# Fitting a nanobody to a cartilaginous fish chemokine

A lone glutamate sat in a loop of the target, the only acidic residue in a site otherwise built from greasy, polar and basic side chains. The target was a C-X-C motif chemokine from Chondrichthyes, and the binder was a 125-residue nanobody. Every structure and outcome here came from computation, with nothing measured.

Target sequence: MDSKLTVTVLALLALYVASTRAASIGSAGGSLRCQCVKTMSEFINPKFMKNIEIVPSGPHCSNAEIIVTLKSTNRVCLDPQAPWVKRIINRVMNGANAEGH

Starting nanobody: QVQLQESGGGLVQPGGSLRLSCAASGFPFRIFPMSWVRQAPGEGREWVSYISSNGDETYYADSVKGRFTIARDNVKNTLYLLMDSLKSDDTAVYYCARHKQPDEPPDPDGNFAVWGQGTQVTVSS

In silico complex, binder last:
Amino acid sequence: MDSKLTVTVLALLALYVASTRAASIGSAGGSLRCQCVKTMSEFINPKFMKNIEIVPSGPHCSNAEIIVTLKSTNRVCLDPQAPWVKRIINRVMNGANAEGH
Amino acid sequence: QVQLQESGGGLVQPGGSLRLSCAASGFPFRIFPMSWVRQAPGEGREWVSYISSNGDETYYADSVKGRFTIARDNVKNTLYLLMDSLKSDDTAVYYCARHKQPDEPPDPDGNFAVWGQGTQVTVSS
């Protein structure tokens, strides 16, 4: 069950981990740079989404960041604590594992 | 708190012009299509105009086509309706409305997620 969305998420996670390992030396607290200033919790139907980026918390940002690119090319930050967002994240991660379960 | 607040209504003579504004707050305005909807006294709501999230697509009800112009400013989070060549039939309360989903197509009979309070437009001699 491969998709562009799953591949994009995995690639971004790998890049994020590499970046955090390189940037974690020294003073992390004063140099934090979150991409998301605000988030929204309202449901967005996946049919309007082009891409989902999942950025785990780390030295650059203490919050996990869920960034959606819409088909209109707009980008929007989702609340990681919203139940529907958690369900989408789980669906993407399960697709990436591609096991016979 | 998600809010839409209209302004710019008033009394105008036939043939006159008005510009309505709708200030949006509490949500990412730039990702939602927006519509104007009006309601004349004793009548149901009538969809007037639609604008896509980035402003590239606009649609109008036949009753206002060529006379009204919808516009948006995604920096100021403001929706506009420029009304020219006003007629008595245009007398109504005009509402700013946000669609339920990002990038939804126009739906004149659709339900909207967020409504403003409305602004009265009266066209009379």

Numbering runs sequentially along each chain, without an antibody scheme. At the start, the binder's CDR1 loop lay against target M40 and the strand residues L70, N74, R75 and V76. Its CDR3 loop reached the glutamate, E42, along with target F43, I44, N45, F48, L70 and S72.

## CDR1 and the target's strands

The first candidate was R30→Q/I31→S. Binder R30 had hydrogen-bonded to target N74 through its own backbone and also to the backbone of target R75, while I31 rested on target L70, N74 and V76. In the predictions, the pair appeared to compromise binding severely. No reliable pose emerged. Serine probably left a hydrophobic patch uncovered, though either change could have been responsible.

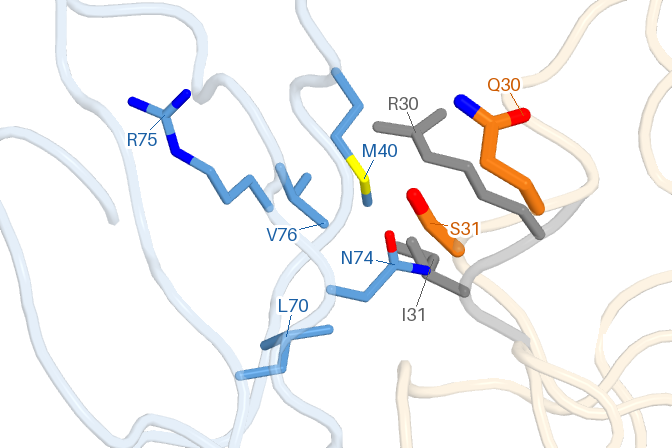
I31→S and R30→Q near target M40, L70, N74, R75 and V76, with old side chains gray, new ones orange and target residues blue. Dashes in these pictures mark polar contacts in a single prediction; only those that persist from model to model count as bonds in the text.

Next came P28→F/D109→Q. Binder P28 had touched only target M40, and D109 in CDR3 had no lasting contact. The changes were predicted to make the binder more potent than the start, and both were kept. F28 spread across target K38, T39, M40 and V76, while binder I31 gained M40 and D103 engaged target S72 more closely. The broad ring plausibly covered surface that proline could not reach, although it was not tested alone.

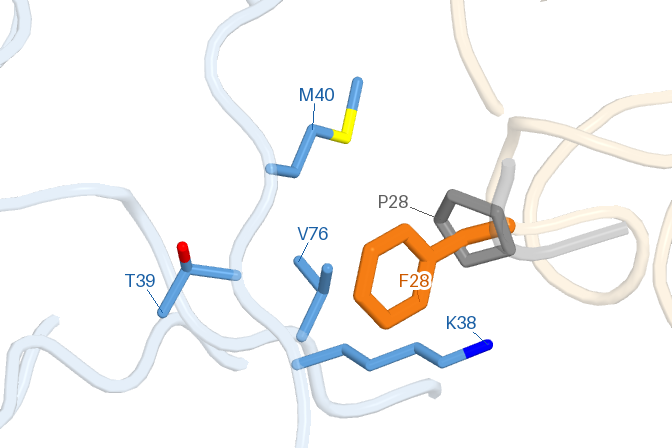
P28→F beside target K38, T39, M40 and V76.

R30→Y/E104→D replaced the arginine bonded to target N74 and R75 and shortened a CDR3 residue that grazed target F48. This likely made a tighter binder, according to the modelling, and it became the best design so far. Y30 retained both hydrogen bonds and also lay against N74 and R75, while D104 still only grazed F48. That suggested a benefit from the added aromatic packing.

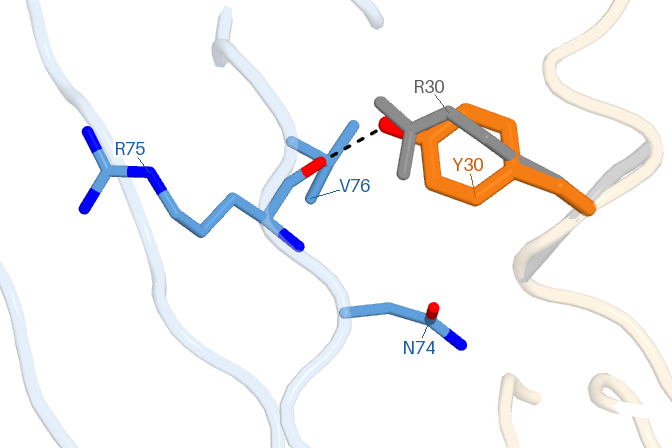
R30→Y beside target N74, R75 and V76.

## The target loop from K38 to N45 and its neighbours

Y30→N/Q101→R changed that tyrosine together with a CDR3 glutamine, which had hydrogen-bonded to the backbone of target F43 and N45 and leaned on I44 and F48. Following these changes, predicted binding was greatly impaired. The binder could not be placed with confidence. A glutamine amide both donates and accepts hydrogen bonds, which arginine's side chain cannot mimic, but losing the tyrosine may also have mattered.

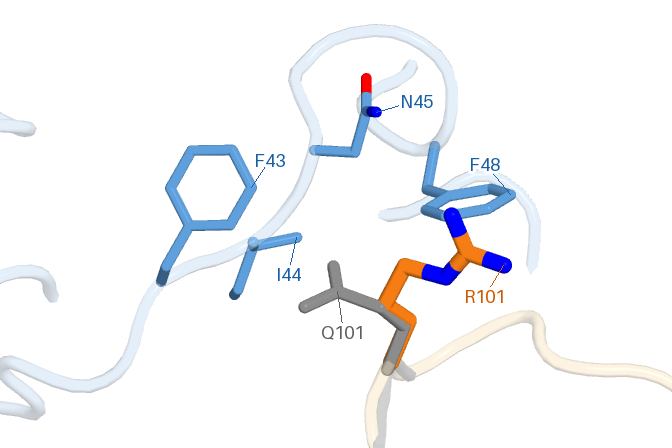
Q101→R beside target F43, I44, N45 and F48.

F27→Y/F32→D altered two CDR1 rings. F27 had no regular partner, whereas F32 sat against target M40. As computed, the pair appeared to weaken binding sharply. Y27 picked up target V37 and K38, but D32 made no stable contact. Taking a hydrophobic neighbour away from the methionine may have cost more than the new contacts returned.

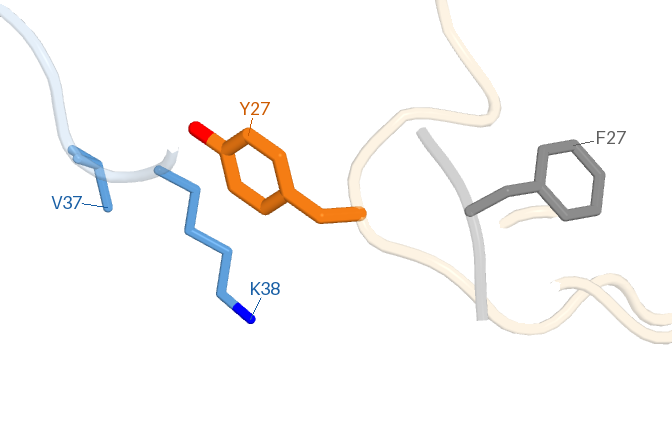
F27→Y near target V37 and K38, with the old binder laid onto the new pose.

Y30→R/R98→L restored the original arginine where tyrosine had covered target N74 and R75, and replaced the CDR3 arginine that formed a salt bridge with target E42. The result was expected to be far less potent than the best design so far. It had no dependable pose. Since R30 had supported a pose in earlier designs, suspicion fell mainly on leucine, which cannot pair with a charge.

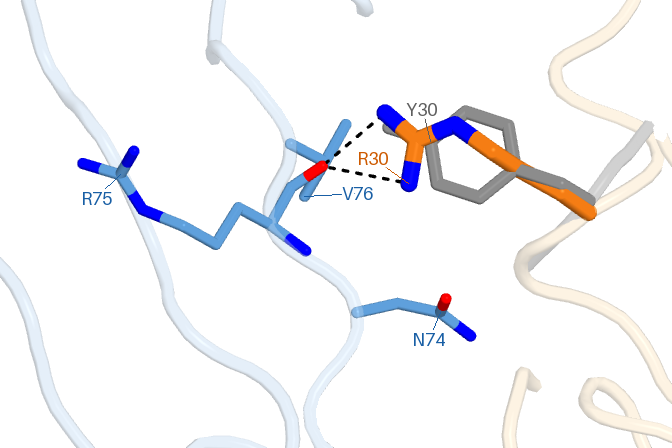
Y30→R beside target N74, R75 and V76.

F28→M/Y30→A removed both newly acquired rings, one from target K38, T39, M40 and V76 and the other from target N74 and R75. The prediction pointed to a much looser binder, with no convincing placement on the target. Alanine could hardly cover the strand as tyrosine had, but this candidate alone could not separate the two changes.

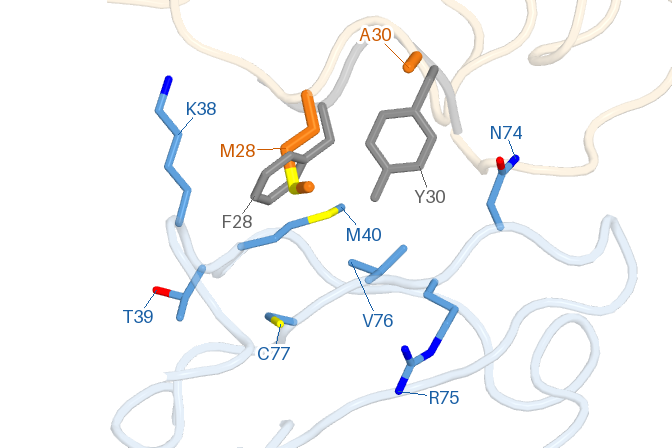
F28→M and Y30→A near target K38, T39, M40, N74, R75 and V76.

## Around target S72 and N74

In Y30→K/D103→F, the tyrosine on target N74 and R75 changed alongside a CDR3 aspartate that touched target F48 and hydrogen-bonded to S72. Afterwards, the modelled complex showed badly impaired binding. K30 merely brushed N74, and F103 lay against target F48, K71 and S72 without the hydrogen bond. The extra bulk apparently did not compensate for the interactions lost at the two positions.

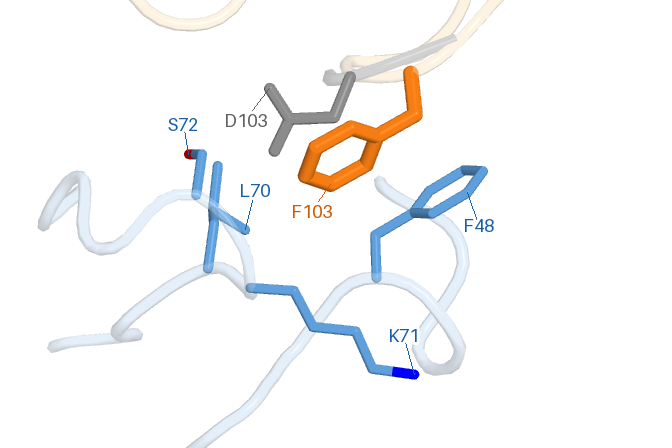
D103→F beside target F48, L70, K71 and S72.

S52→N/F112→Y changed residues in CDR2 and CDR3, neither in steady contact with the target. Per the calculations, the pair appeared to boost binding, and it was carried forward. The new side chains stayed off the target too, but binder N54 gained hydrogen bonds to target N74 and the backbone of S72. An indirect adjustment of CDR2 was a plausible explanation.

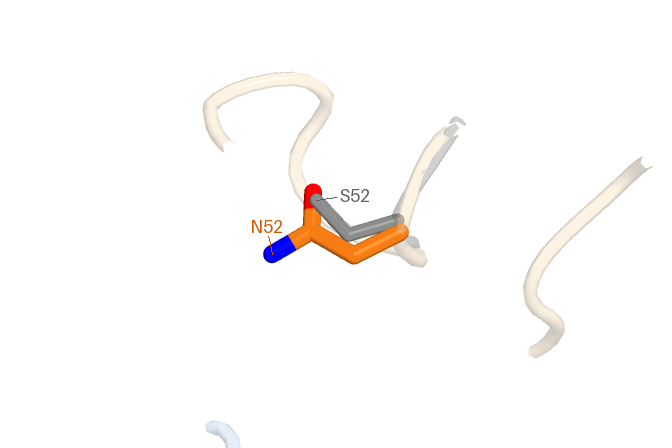
S52→N, with no target residue close enough to be drawn.

## The hydrophobic surface from M40 to F48

F28→Y/R98→Y added a hydroxyl to the ring on target K38, T39, M40 and V76 and replaced the partner of target E42. These changes were predicted to leave the binder much less potent than the best design so far. No trustworthy pose was found. Tyrosine could not reproduce the salt bridge, and the hydroxyl at binder position 28 may or may not have added to the damage.

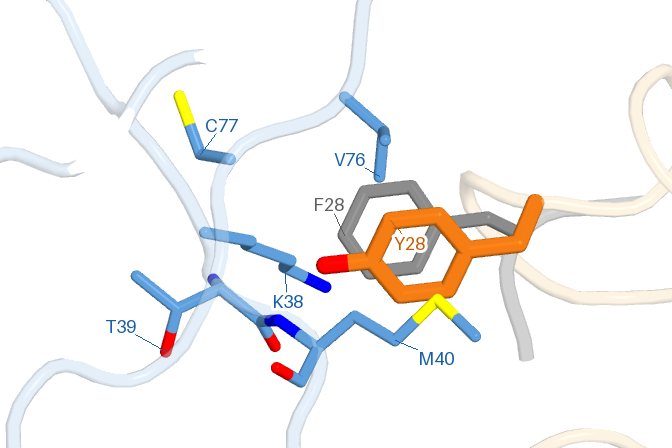
F28→Y beside target K38, T39, M40, V76 and C77.

I31→L/D104→I reshaped the side chain resting on target M40, L70 and V76 and replaced the aspartate at the edge of target F48. By prediction, this likely made a looser binder. L31 touched target N74 and V76 but left M40 and L70. I104 settled on F48, while binder D103 lost that contact and leaned on target S72. Isoleucine's branching may have suited position 31 better, though CDR3's contacts shifted as well.

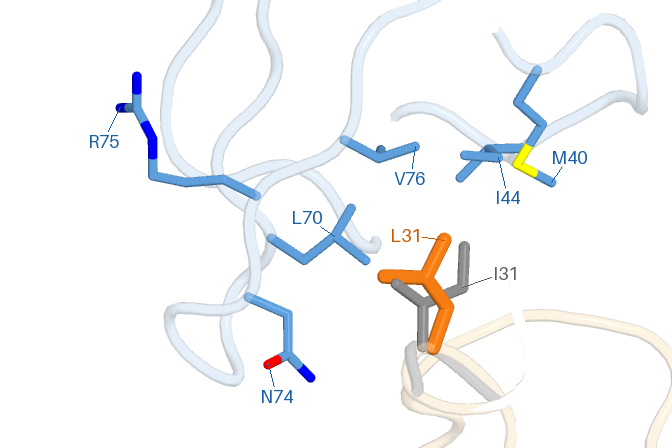
I31→L among target M40, I44, L70, N74, R75 and V76.

P33→A/H99→A trimmed a residue each in CDR1 and CDR3, both without a regular target contact. Following the changes, the complex showed improved computed binding, and this became the best design so far. Neither alanine engaged the target, but binder P102 took over from D103 in packing against target F48. The loops may have settled differently, although the contacts did not clearly explain the gain.

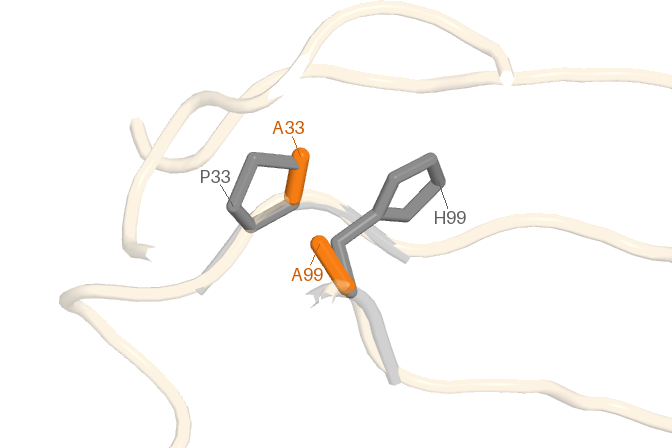
P33→A and H99→A, with no target residue near enough to be drawn.

I31→V/R98→G shortened the residue on target M40, L70 and V76 and removed the side chain paired with target E42. In the model, the pair appeared to compromise binding. V31 held L70 and V76 but lost M40, and G98 had no stable contact. A pose was thus possible without the salt bridge, but its loss, the reduced packing or both probably carried a cost.

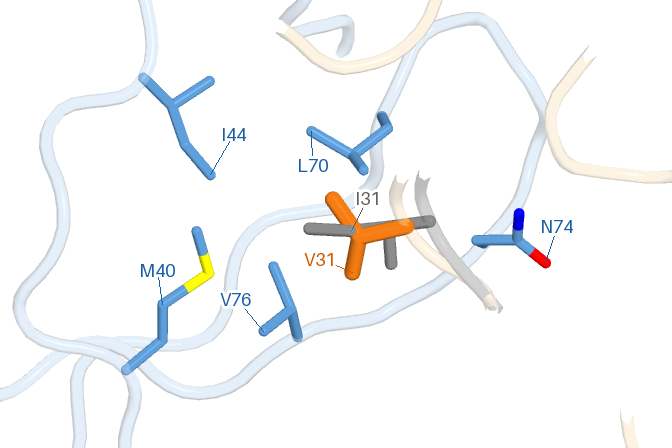
I31→V among target M40, I44, L70, N74 and V76.

## Polar contacts and the packing beside them

N54→D/D103→S changed the asparagine bonded to target N74 and the S72 backbone, plus an aspartate that by then only skimmed target F48 and S72. The expected effect was a far less potent binder. D54 kept the N74 bond alone, and S103 met F48 as binder P102 lost it. Aspartate lacks asparagine's side-chain hydrogen-bond donor, which could explain the missing backbone bond.

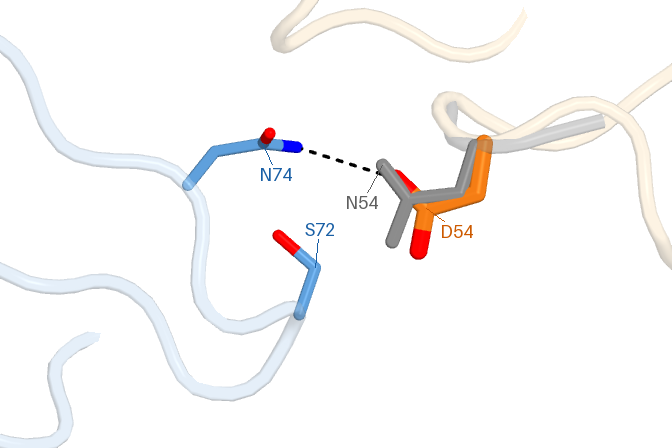
N54→D beside target S72 and N74.

N54→K/Q101→S replaced the same asparagine and the glutamine that gripped the backbone of target F43 and N45 while touching I44 and F48. The modelling indicated a much looser binder than the best design so far. K54 bonded to target T73 and N74, giving up S72. S101 retained only F48, which binder P102 again lost. Serine was probably too short to reach the target's backbone, though both changes removed bonds.

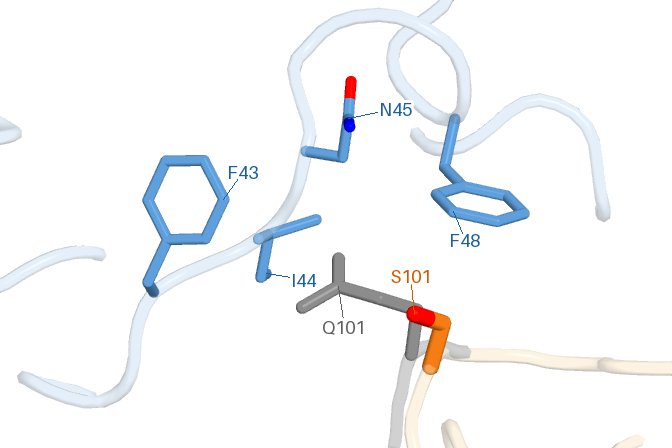
Q101→S beside target F43, I44, N45 and F48.

F28→M/D104→A exchanged the ring on target K38, T39, M40 and V76 and the aspartate grazing target F48. With these changes, predicted binding was about unchanged, and the candidate was not adopted. M28 covered the same residues and A104 still grazed F48, although binder F32 lost M40. Methionine seemed an adequate hydrophobic substitute, which pointed to Y30→A as the likelier problem in the earlier F28→M/Y30→A pair.

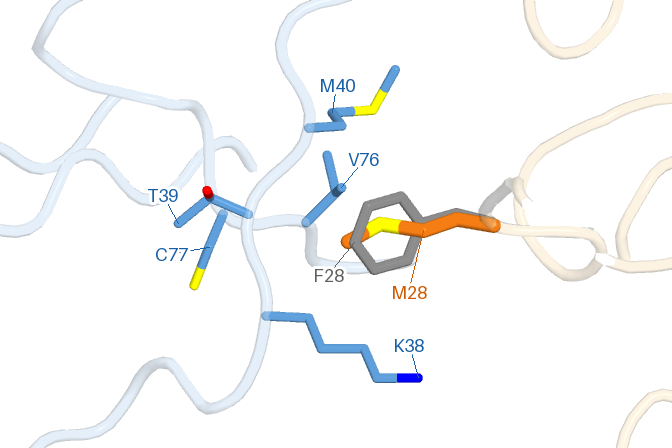
F28→M beside target K38, T39, M40, V76 and C77.

F32→L/D103→E replaced the ring against target M40 and lengthened the aspartate lightly touching target F48 and S72. Per the predictions, binding appeared to suffer heavily. L32 made no lasting contact, and E103 only brushed S72. As with aspartate earlier, position 32 lost M40, suggesting that the ring's reach or shape mattered, although neither replacement was tested alone.

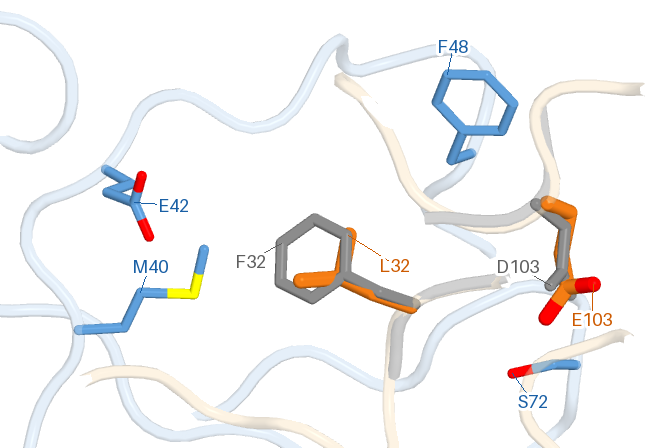
D103→E and F32→L near target M40, E42, F48 and S72.

R98→Y/Q101→I changed both the partner of target E42 and the glutamine bonded to the backbone of target F43 and N45. The pair was predicted to render the binder far less potent than the best design so far. No credible pose remained, probably because tyrosine offered no positive charge and isoleucine no side-chain hydrogen bonds.

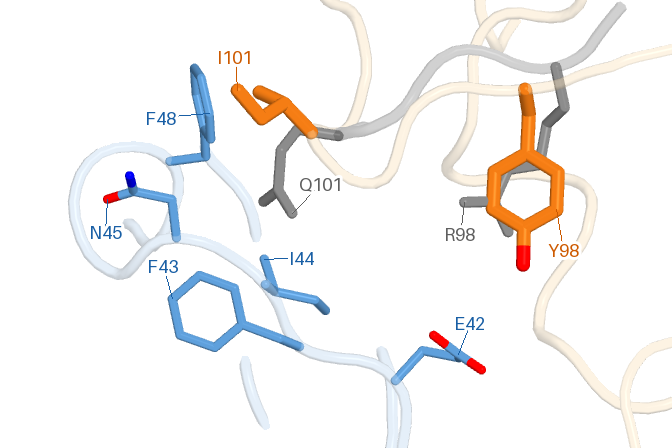
Q101→I and R98→Y near target E42, F43, I44, N45 and F48.

## The whole interface

The best design overall came from the P33→A/H99→A candidate and was predicted to bind far better than the start, with a confidently modelled interface. It carried P28→F/R30→Y/P33→A/S52→N/H99→A/E104→D/D109→Q/F112→Y.

Final nanobody: QVQLQESGGGLVQPGGSLRLSCAASGFFFYIFAMSWVRQAPGEGREWVSYINSNGDETYYADSVKGRFTIARDNVKNTLYLLMDSLKSDDTAVYYCARAKQPDDPPDPQGNYAVWGQGTQVTVSS

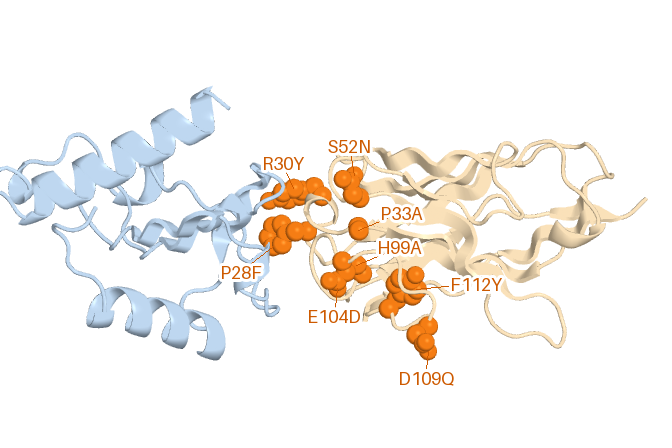
The whole final complex, with the target pale blue, the binder pale orange and side chains that differ from the start as orange spheres.

Because changes came in pairs, the preferences at single positions remain inferences. In CDR1, the predictions favored broad hydrophobic coverage: phenylalanine or methionine at binder position 28 over target K38 to M40 and V76, tyrosine at 30 along target N74 and R75, isoleucine at 31 on target M40, L70 and V76, and phenylalanine at 32 against M40.

Elsewhere they favored well-matched polar groups: binder N54 bonding to target S72 and N74, binder R98 pairing with target E42, and binder Q101 reaching the backbone of target F43 and N45. Beside these, binder P102 supplied packing on target I44, F48 and L70. Some changes off the contact surface also helped, perhaps by positioning the loops.

The predictions argued against shrinking or reshaping binder residues 30 to 32, removing the charge at 98, or replacing the amides at 54 and 101. Extra contacts nearby did not rescue candidates that gave up those interactions.